Replacing side chains on a minibinder for QueG

The target is tRNA epoxyqueuosine(34) reductase QueG, from Proteinivoraceae: MLKENIVEKGREIGFLDIKFTGSEPFTEYLMHLQTLKEKNIYPPFVTEEISLRTNPRLILASCKTIIAVAMSYKHLMDIAANNPLPENYGYISPSAWHTDYHTLLKDSMEELIEFIDEQTEGKYTFKAYVDTGHLSDREVAKRAGLGYIGKNSCLITAKSGSYVWLGHILTNLYIKPDTQMNRQCGDCRNCILACPTKAINDDGTIDYNKCLSNVLVQKGDLPKSIINKMGKRIYGCDTCQLVCPKNKVLKSQGIDEHIEPGWMDLEELDKHSNKTFKEKYGHTAFSWRGKSVLKRNADAIKDKETQPKGT

The starting design is a 64-residue minibinder: SKRELYKILYKIYKKTQDEAIAIIDDDDDDDDDDEERRKKRAKVDELDDILDVLTAAMVWLQFY

Predicted structure:
């Protein structure tokens, strides 16, 4: 009863799906992280405190349930496909266009928490996380049954493919857990073959020191090898998602044709101070690193377009 | 240009995608023998291969 009411309320709020898992440690993921560390390919953006990354009870000692939520951004990818990158523009991942999904997801999860809190007379504790929490949103989503993790390290859902934003809520409220999916990519290697930097290994690991989505947001000068492979990318990459078969044959979800593509004019960042950049773009998911890293990337694109060929 | 070629490929992509979806959405009104089911699966697999080739080209045109 309560579980079904939570799921129904979540759909009214705008979640694609909501699933539930327990609070036991993510032991399999812990072993995976130790392997990445031994291989010297541990993600630089993941805490090296592996216990915090894998044990919900170190974050909320009384935790009994993790509520896993997904929200689709497939409509943004559909708009991008129908409106290819114009001349003199750089690529911004459609998942980062316009509204910062961290804010959208957090506000939506707070609305869900208010509903649950009212239904349970304020007796329970809730902690909501998107992206910046200690636990992996993808591993929570996998164990809860929102989807499975593909070779491209994305969570793949039935309705929206990999084009989902993920969040989760820790709580001491017991809710009967759902079942993890038993699915895999099988023999497909599309993402491995298409990756511009060959960051995706056959054993299901990713070298994030090579992944353009990570490299392009790092401070400092871009290596020449990255400049040669980045193409017109300012923020994000998406290649491993674009080539994934699970993203190609999906039923139409309707397109809001009033949403403008969020591509970036290559000259735009030159027009801004840090202050005016924050005023214009501070609400977007791509602005978090600041103007200078994005301008570096845009300049690299512009410089390639003006270089003489054949030397 | 590359943008014009992308748009041509995208039209073909959408047509191919719609055909694949229509075959998958074709429910079991046809109480068909196993041979007809095999033909539908083979056709969808063929369309998936075409989508893979088109996607590779479109991704290259988008970024390079």
């Amino acid at each position: 009863m309560l579980k079904e009411n939570i799921v129904e309320k979540g759909r009214e709020i705008g979640f694609l799906d909501i699933k539930f898992t327990g609070s036991e440690p993510f032991t399999e993921y812990l072993m995976h992280l130790q392997t990445l560390k031994e291989k010297n390919i541990y993600p630089p953006f993941v805490t090296e405190e592996i216990s915090l990354r894998t044990n919900p009870r170190l974050i909320l000692a009384s935790c009994k349930t993790i509520i896993a939520v997904a929200m689709s951004y497939k409509h943004l990818m559909d708009i991008a496909a129908n409106n290819p990158l114009p001349e003199n523009y750089g690529y911004i991942s459609p998942s980062a266009w316009h509204t910062d999904y961290h804010t959208l997801l957090k506000d939506s999860m707070e609305e869900l928490i208010e509903f649950i809190d009212e239904q349970t007379e304020g007796k329970y504790t809730f902690k909501a996380y998107v992206d910046t929490g200690h636990l992996s949103d993808r591993e929570v989503a996998k164990r809860a049954g929102l989807g499975y993790i593909g070779k491209n390290s994305c969570l793949i859902t039935a309705k929206s493919g990999s084009y989902v934003w993920l969040g989760h809520i820790l709580t001491n409220l017991y809710i009967k857990p759902d079942t993890q999916m038993n699915r895999q990519c099988g023999d497909c290697r599309n993402c491995i073959l298409a990756c511009p930097t060959k960051a995706i290994n056959d054993d299901g690991t990713i070298d994030y020191n090579k992944c353009l989505s990570n490299v392009l947001v790092q401070k400092g000068d871009l290596p020449k090898s990255i400049i040669n492979k980045m193409g017109k990318r300012i923020y994000g990459c998406d290649t491993c998602q674009l080539v994934c078969p699970k993203n190609k044959v999906l039923k139409s979800q309707g397109i809001d044709e009033h949403i403008e593509p969020g591509w970036m004019d290559l000259e735009e960042l030159d027009k801004h101070s840090n202050k005016t950049f924050k005023e214009k773009y501070g609400h977007t998911a791509f602005s978090w690193r600041g103007k200078s890293v994005l301008k570096r990337n845009a300049d690299a694109i512009k410089d390639k377009e003006t270089q003489p060929k054949g030397t | 240009s590359k943008r014009e070629l992308y748009k041509i490929l995208y039209k073909i992509y959408k047509k191919t995608q719609d055909e694949a979806i229509a075959i998958i959405d074709d429910d079991d009104d046809d109480d068909d023998d196993d041979e007809e089911r095999r033909k539908k699966r083979a056709k969808v697999d063929e369309l998936d291969d075409i989508l893979d080739v088109l996607t590779a080209a479109m991704v290259w045109l988008q970024f390079y």

The binder's first helix runs from target A81, N82 and P84 to target K248, V249 and K251. Its second helix crosses the target's hydrophobic L242 and V243, ending near target Y91 and R233. All structures and outcomes here are computed predictions, with no measurements behind them. Each mutant is built from the best design so far, the incumbent, and replacements always refer to the binder.

Q: What do D25E and Y64F do?

A: Computed binding goes down. The longer glutamate still touches target K251 but loses the salt bridge. Binder F64 keeps contact with target G231 while giving up the tyrosine's hydrogen bonds to target R233 and the backbone of target K229. Either polar loss could be responsible.

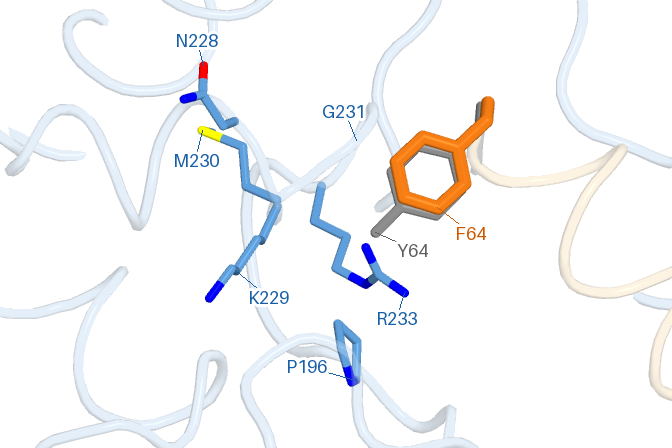
Y64F near target K229, G231 and R233, with the old side chain gray, the new one orange and target residues blue. Dashes in these pictures mark polar contacts in a single prediction; a bond that most other predictions lack is treated as absent in the text.

Q: How does a mutant with Q17N and A56N fare?

A: It scores above the incumbent, and both replacements carry forward. The shorter amide at binder position 17 moves its hydrogen bond from the backbone of target K248 to that of V249, and it now rests against that valine, as does binder I21. Binder N56 grazes target A194 and V243, where alanine had no lasting contact. A closer fit around target V249 is a plausible cause, though neither replacement is tested alone.

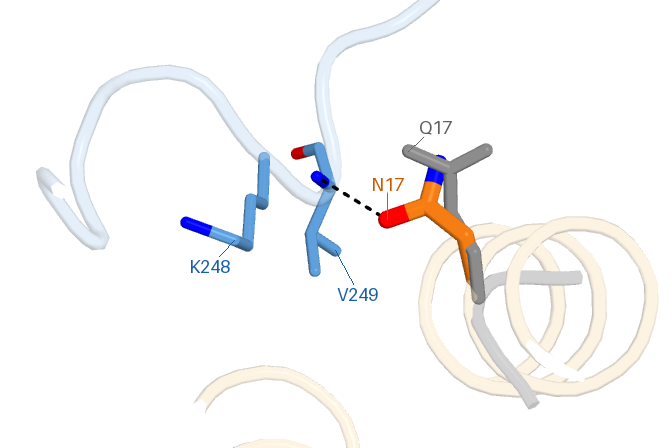
Q17N beside target K248 and V249.

Q: What happens with Y6L and F63Q?

A: The modelled interface deteriorates sharply, leaving no reliable placement for the binder. In the incumbent, Y6 hydrogen-bonds to the backbone of target A81 and leans on target P84, while binder F63 sits against target Y91, R233 and L242. Losing either ring probably removes useful packing.

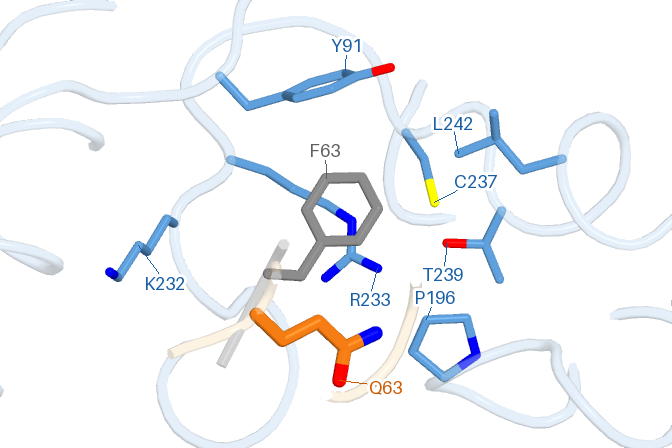
F63Q overlaid on the incumbent's pose, near target Y91, R233 and L242.

Q: What about Y10R, T55W and Q62V?

A: This mutant scores far below the incumbent, and its position on the target is uncertain. Binder Y10 had covered target A81 and N82, and binder Q62 had a hydrogen bond to the backbone of target L85 that a valine side chain cannot make. Tryptophan may also be too bulky for the threonine's place against target V243 and K248.

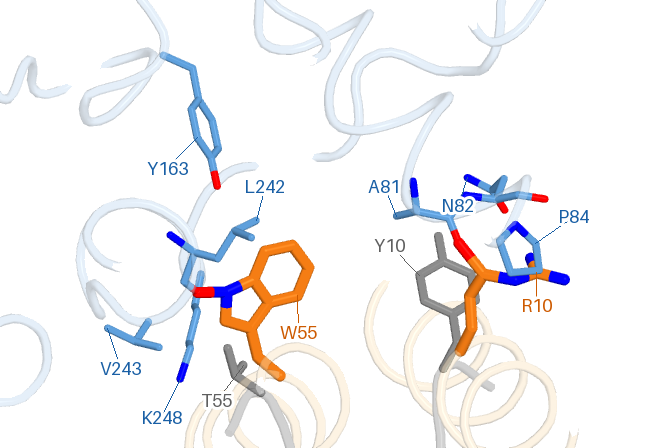
T55W and Y10R with target A81, N82, V243 and K248.

Q: What is the effect of I24V, D25G and D52E?

A: The trio is predicted to weaken binding. Valine loses the isoleucine's light touch on target V249, glycine drops the salt bridge to target K251, and glutamate only brushes target N190, where aspartate made a hydrogen bond. Both mutants that replace binder D25 break its bridge and fare worse, suggesting that the bridge matters.

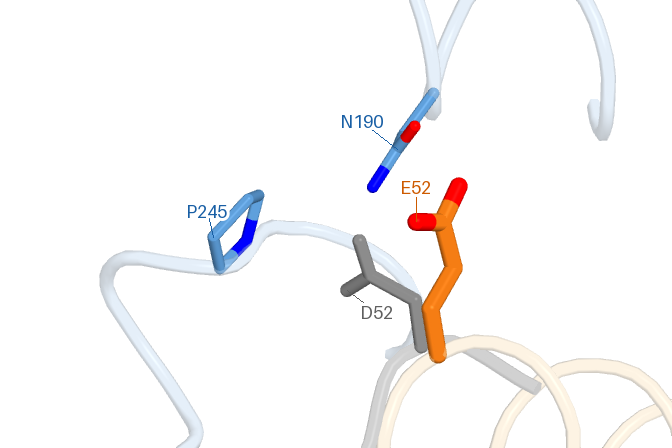
D52E near target N190 and P245.

Q: Where do A20P and V59F leave the design?

A: Computed binding falls steeply, and no dependable pose emerges. In the incumbent, A20 meets target V249 and binder V59 meets target L242. Proline may distort the first helix, and phenylalanine may crowd a spot where valine fits.

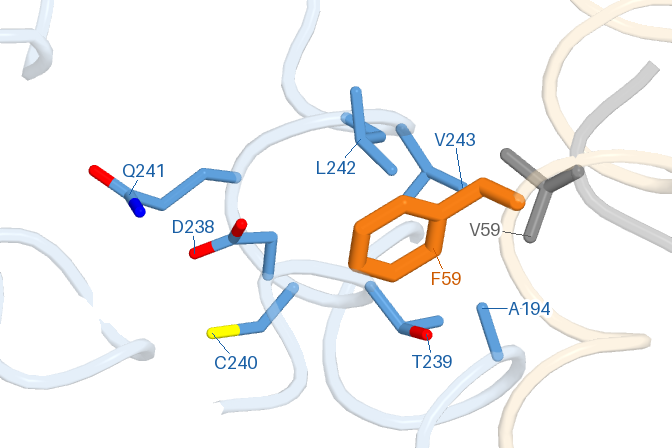
V59F overlaid on the incumbent's pose, near target T239, L242 and V243.

Q: What comes of pairing K7D with F63Q?

A: The pair scores far below the incumbent, with no trustworthy pose. Aspartate lacks the long chain that binder K7 lays against target P84, and glutamine removes the ring facing target Y91, R233 and L242. F63Q now features in two large losses, which casts suspicion on it without isolating it.

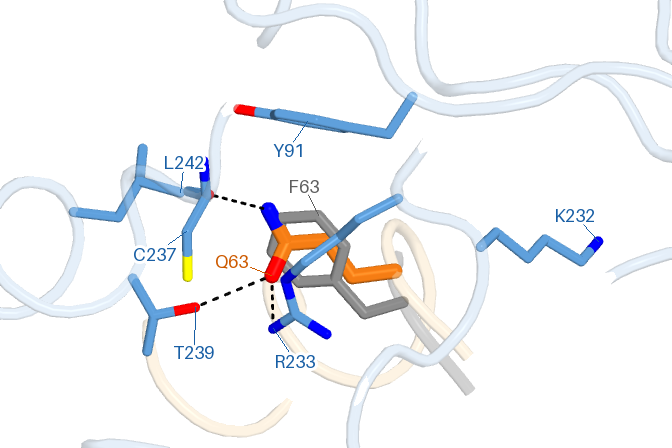
F63Q among target Y91, K232, R233 and L242.

Q: How do A20G and D48L perform?

A: They are predicted to weaken binding greatly, and the binder cannot be placed with confidence. Both positions face target V249, which binder A20 rests on and binder D48 skims. Glycine removes a methyl group and tends to loosen helices, while leucine removes a charge. This mutant cannot separate those effects.

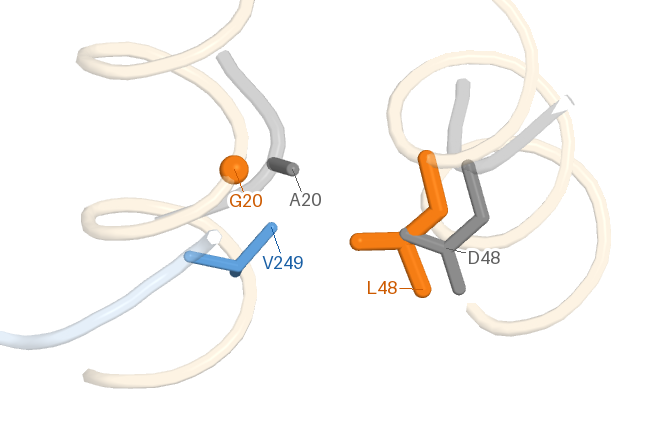
D48L and A20G overlaid on the incumbent's pose, beside target V249.

Q: What follows from Y10F and I24S?

A: The modelled interface deteriorates badly, with no credible pose. Binder position 10, which lay against target A81 and N82, loses only a hydroxyl, and binder I24 had just a faint contact with target V249. These contacts do not explain so large a drop.

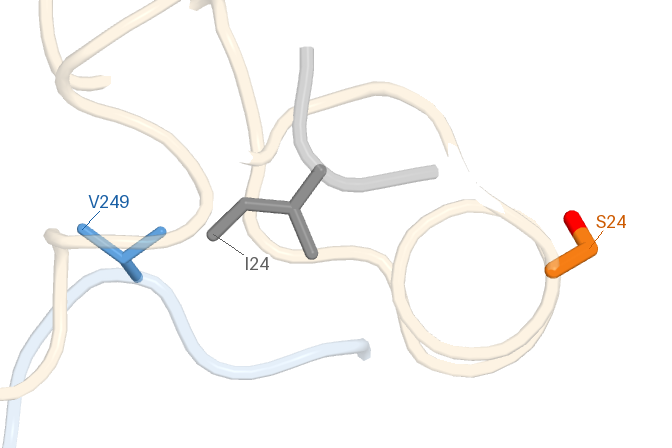
I24S overlaid on the incumbent's pose, beside target V249.

Q: What do D48L, D52N and V59I do together?

A: Computed binding goes up, and this mutant becomes the incumbent. Where aspartate only skimmed target V249, binder L48 nestles against it and target K248. Binder N52 preserves the hydrogen bond to target N190, and binder I59 stays on target L242. Nearby, binder T55 shifts its packing from target K248 to L242, which binder F63 leaves. Added hydrophobic contact may explain the gain, though no single replacement can claim it. Since D48L is tolerated here, A20G looks the likelier cause of their earlier loss.

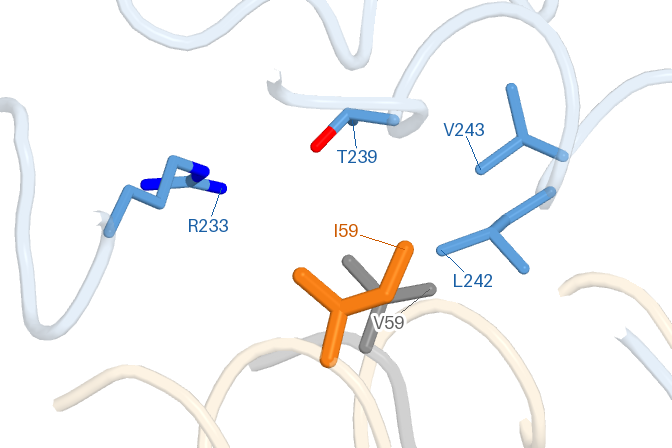
V59I near target T239, L242 and V243.

Q: What happens with K15E and E35D?

A: The mutant scores about level with the incumbent, which stays. Neither position holds a lasting contact with the target before or after, probably why even a charge reversal matters little.

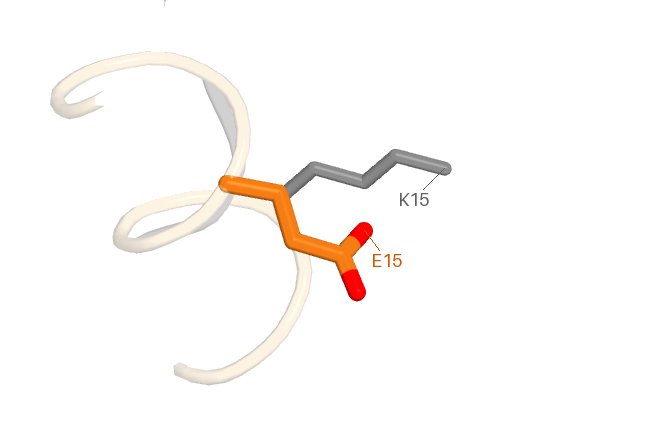
K15E, with no target residue close enough to draw.

Q: How about D27L and K43R?

A: Computed binding is essentially unchanged, and neither is kept. Old and new side chains alike make no sustained target contact. Binder A20 loses its contact with target V249, at no evident cost.

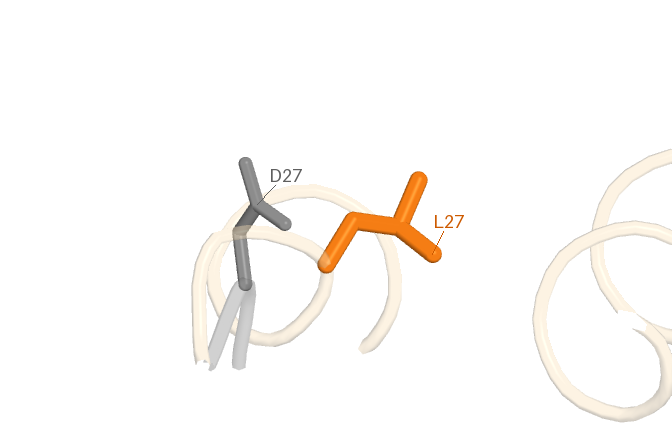
D27L, with no target residue near enough to show.

Q: What results from A20G with E36D?

A: The mutant scores far below the incumbent and has no reliable pose. Binder E36 had no regular target partner, so suspicion again falls on A20G. The previous mutant lost the alanine's contact with target V249 harmlessly, so glycine may act mainly by destabilizing the helix.

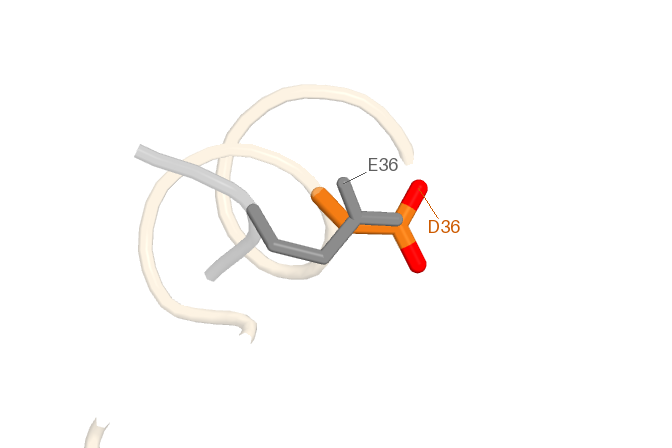
E36D overlaid on the incumbent's pose, with no target residue in range.

Q: What do L9A, D29A and D32G do?

A: Predicted binding holds about steady, and the incumbent remains. None of these positions engages the target consistently in either design. Binder D28, in the loop, gains a salt bridge to target K251 without apparent benefit.

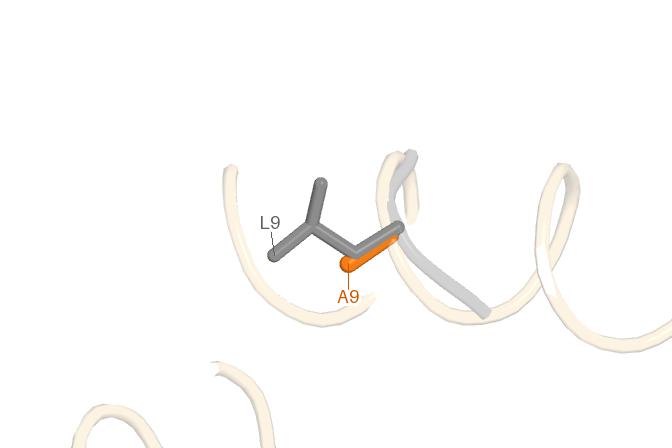
L9A, with no target residue close enough to appear.

The best design carries Q17N, D48L, D52N, A56N and V59I, and scores above the start with a confidently predicted interface: SKRELYKILYKIYKKTNDEAIAIIDDDDDDDDDDEERRKKRAKVDELLDILNVLTNAMIWLQFY

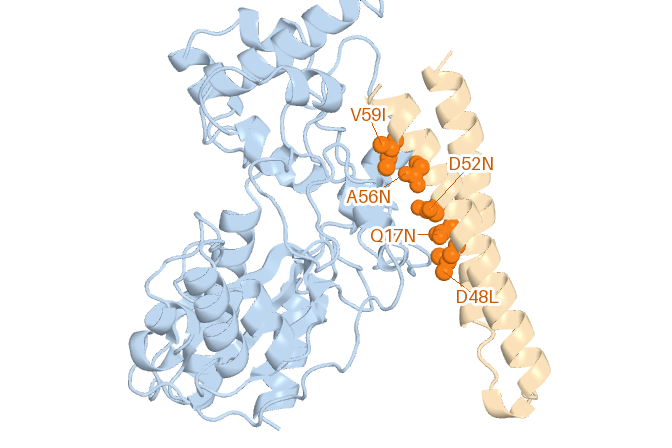
The final complex, with the target pale blue, the binder pale orange and side chains that differ from the start as orange spheres.

The predictions favor a binder that surrounds target K248 and V249 with nonpolar side chains, here A20, I21, I24, L48 and L51, and meets target L242 with moderately sized, branched ones, here T55 and I59. Short polar groups suit the neighbouring positions: binder N17 for the backbone of target V249, binder D25 for target K251, and binder N52 for target N190.

At the other end, the favored design keeps R3, Y6, K7, Y10 and Q62 along the target stretch from A81 to P86, where long or aromatic side chains supply packing and hydrogen bonds to the backbone. It also keeps the F63 ring against target Y91 and R233, and its own Y64 hydrogen-bonded to target K229 and R233.

Because replacements always come in groups here, the cautions are inferences. The predictions argue against glycine or proline at binder position 20, bulky rings at 55 and 59, losing the ring at 63, and giving up the polar contacts at 25 and 64.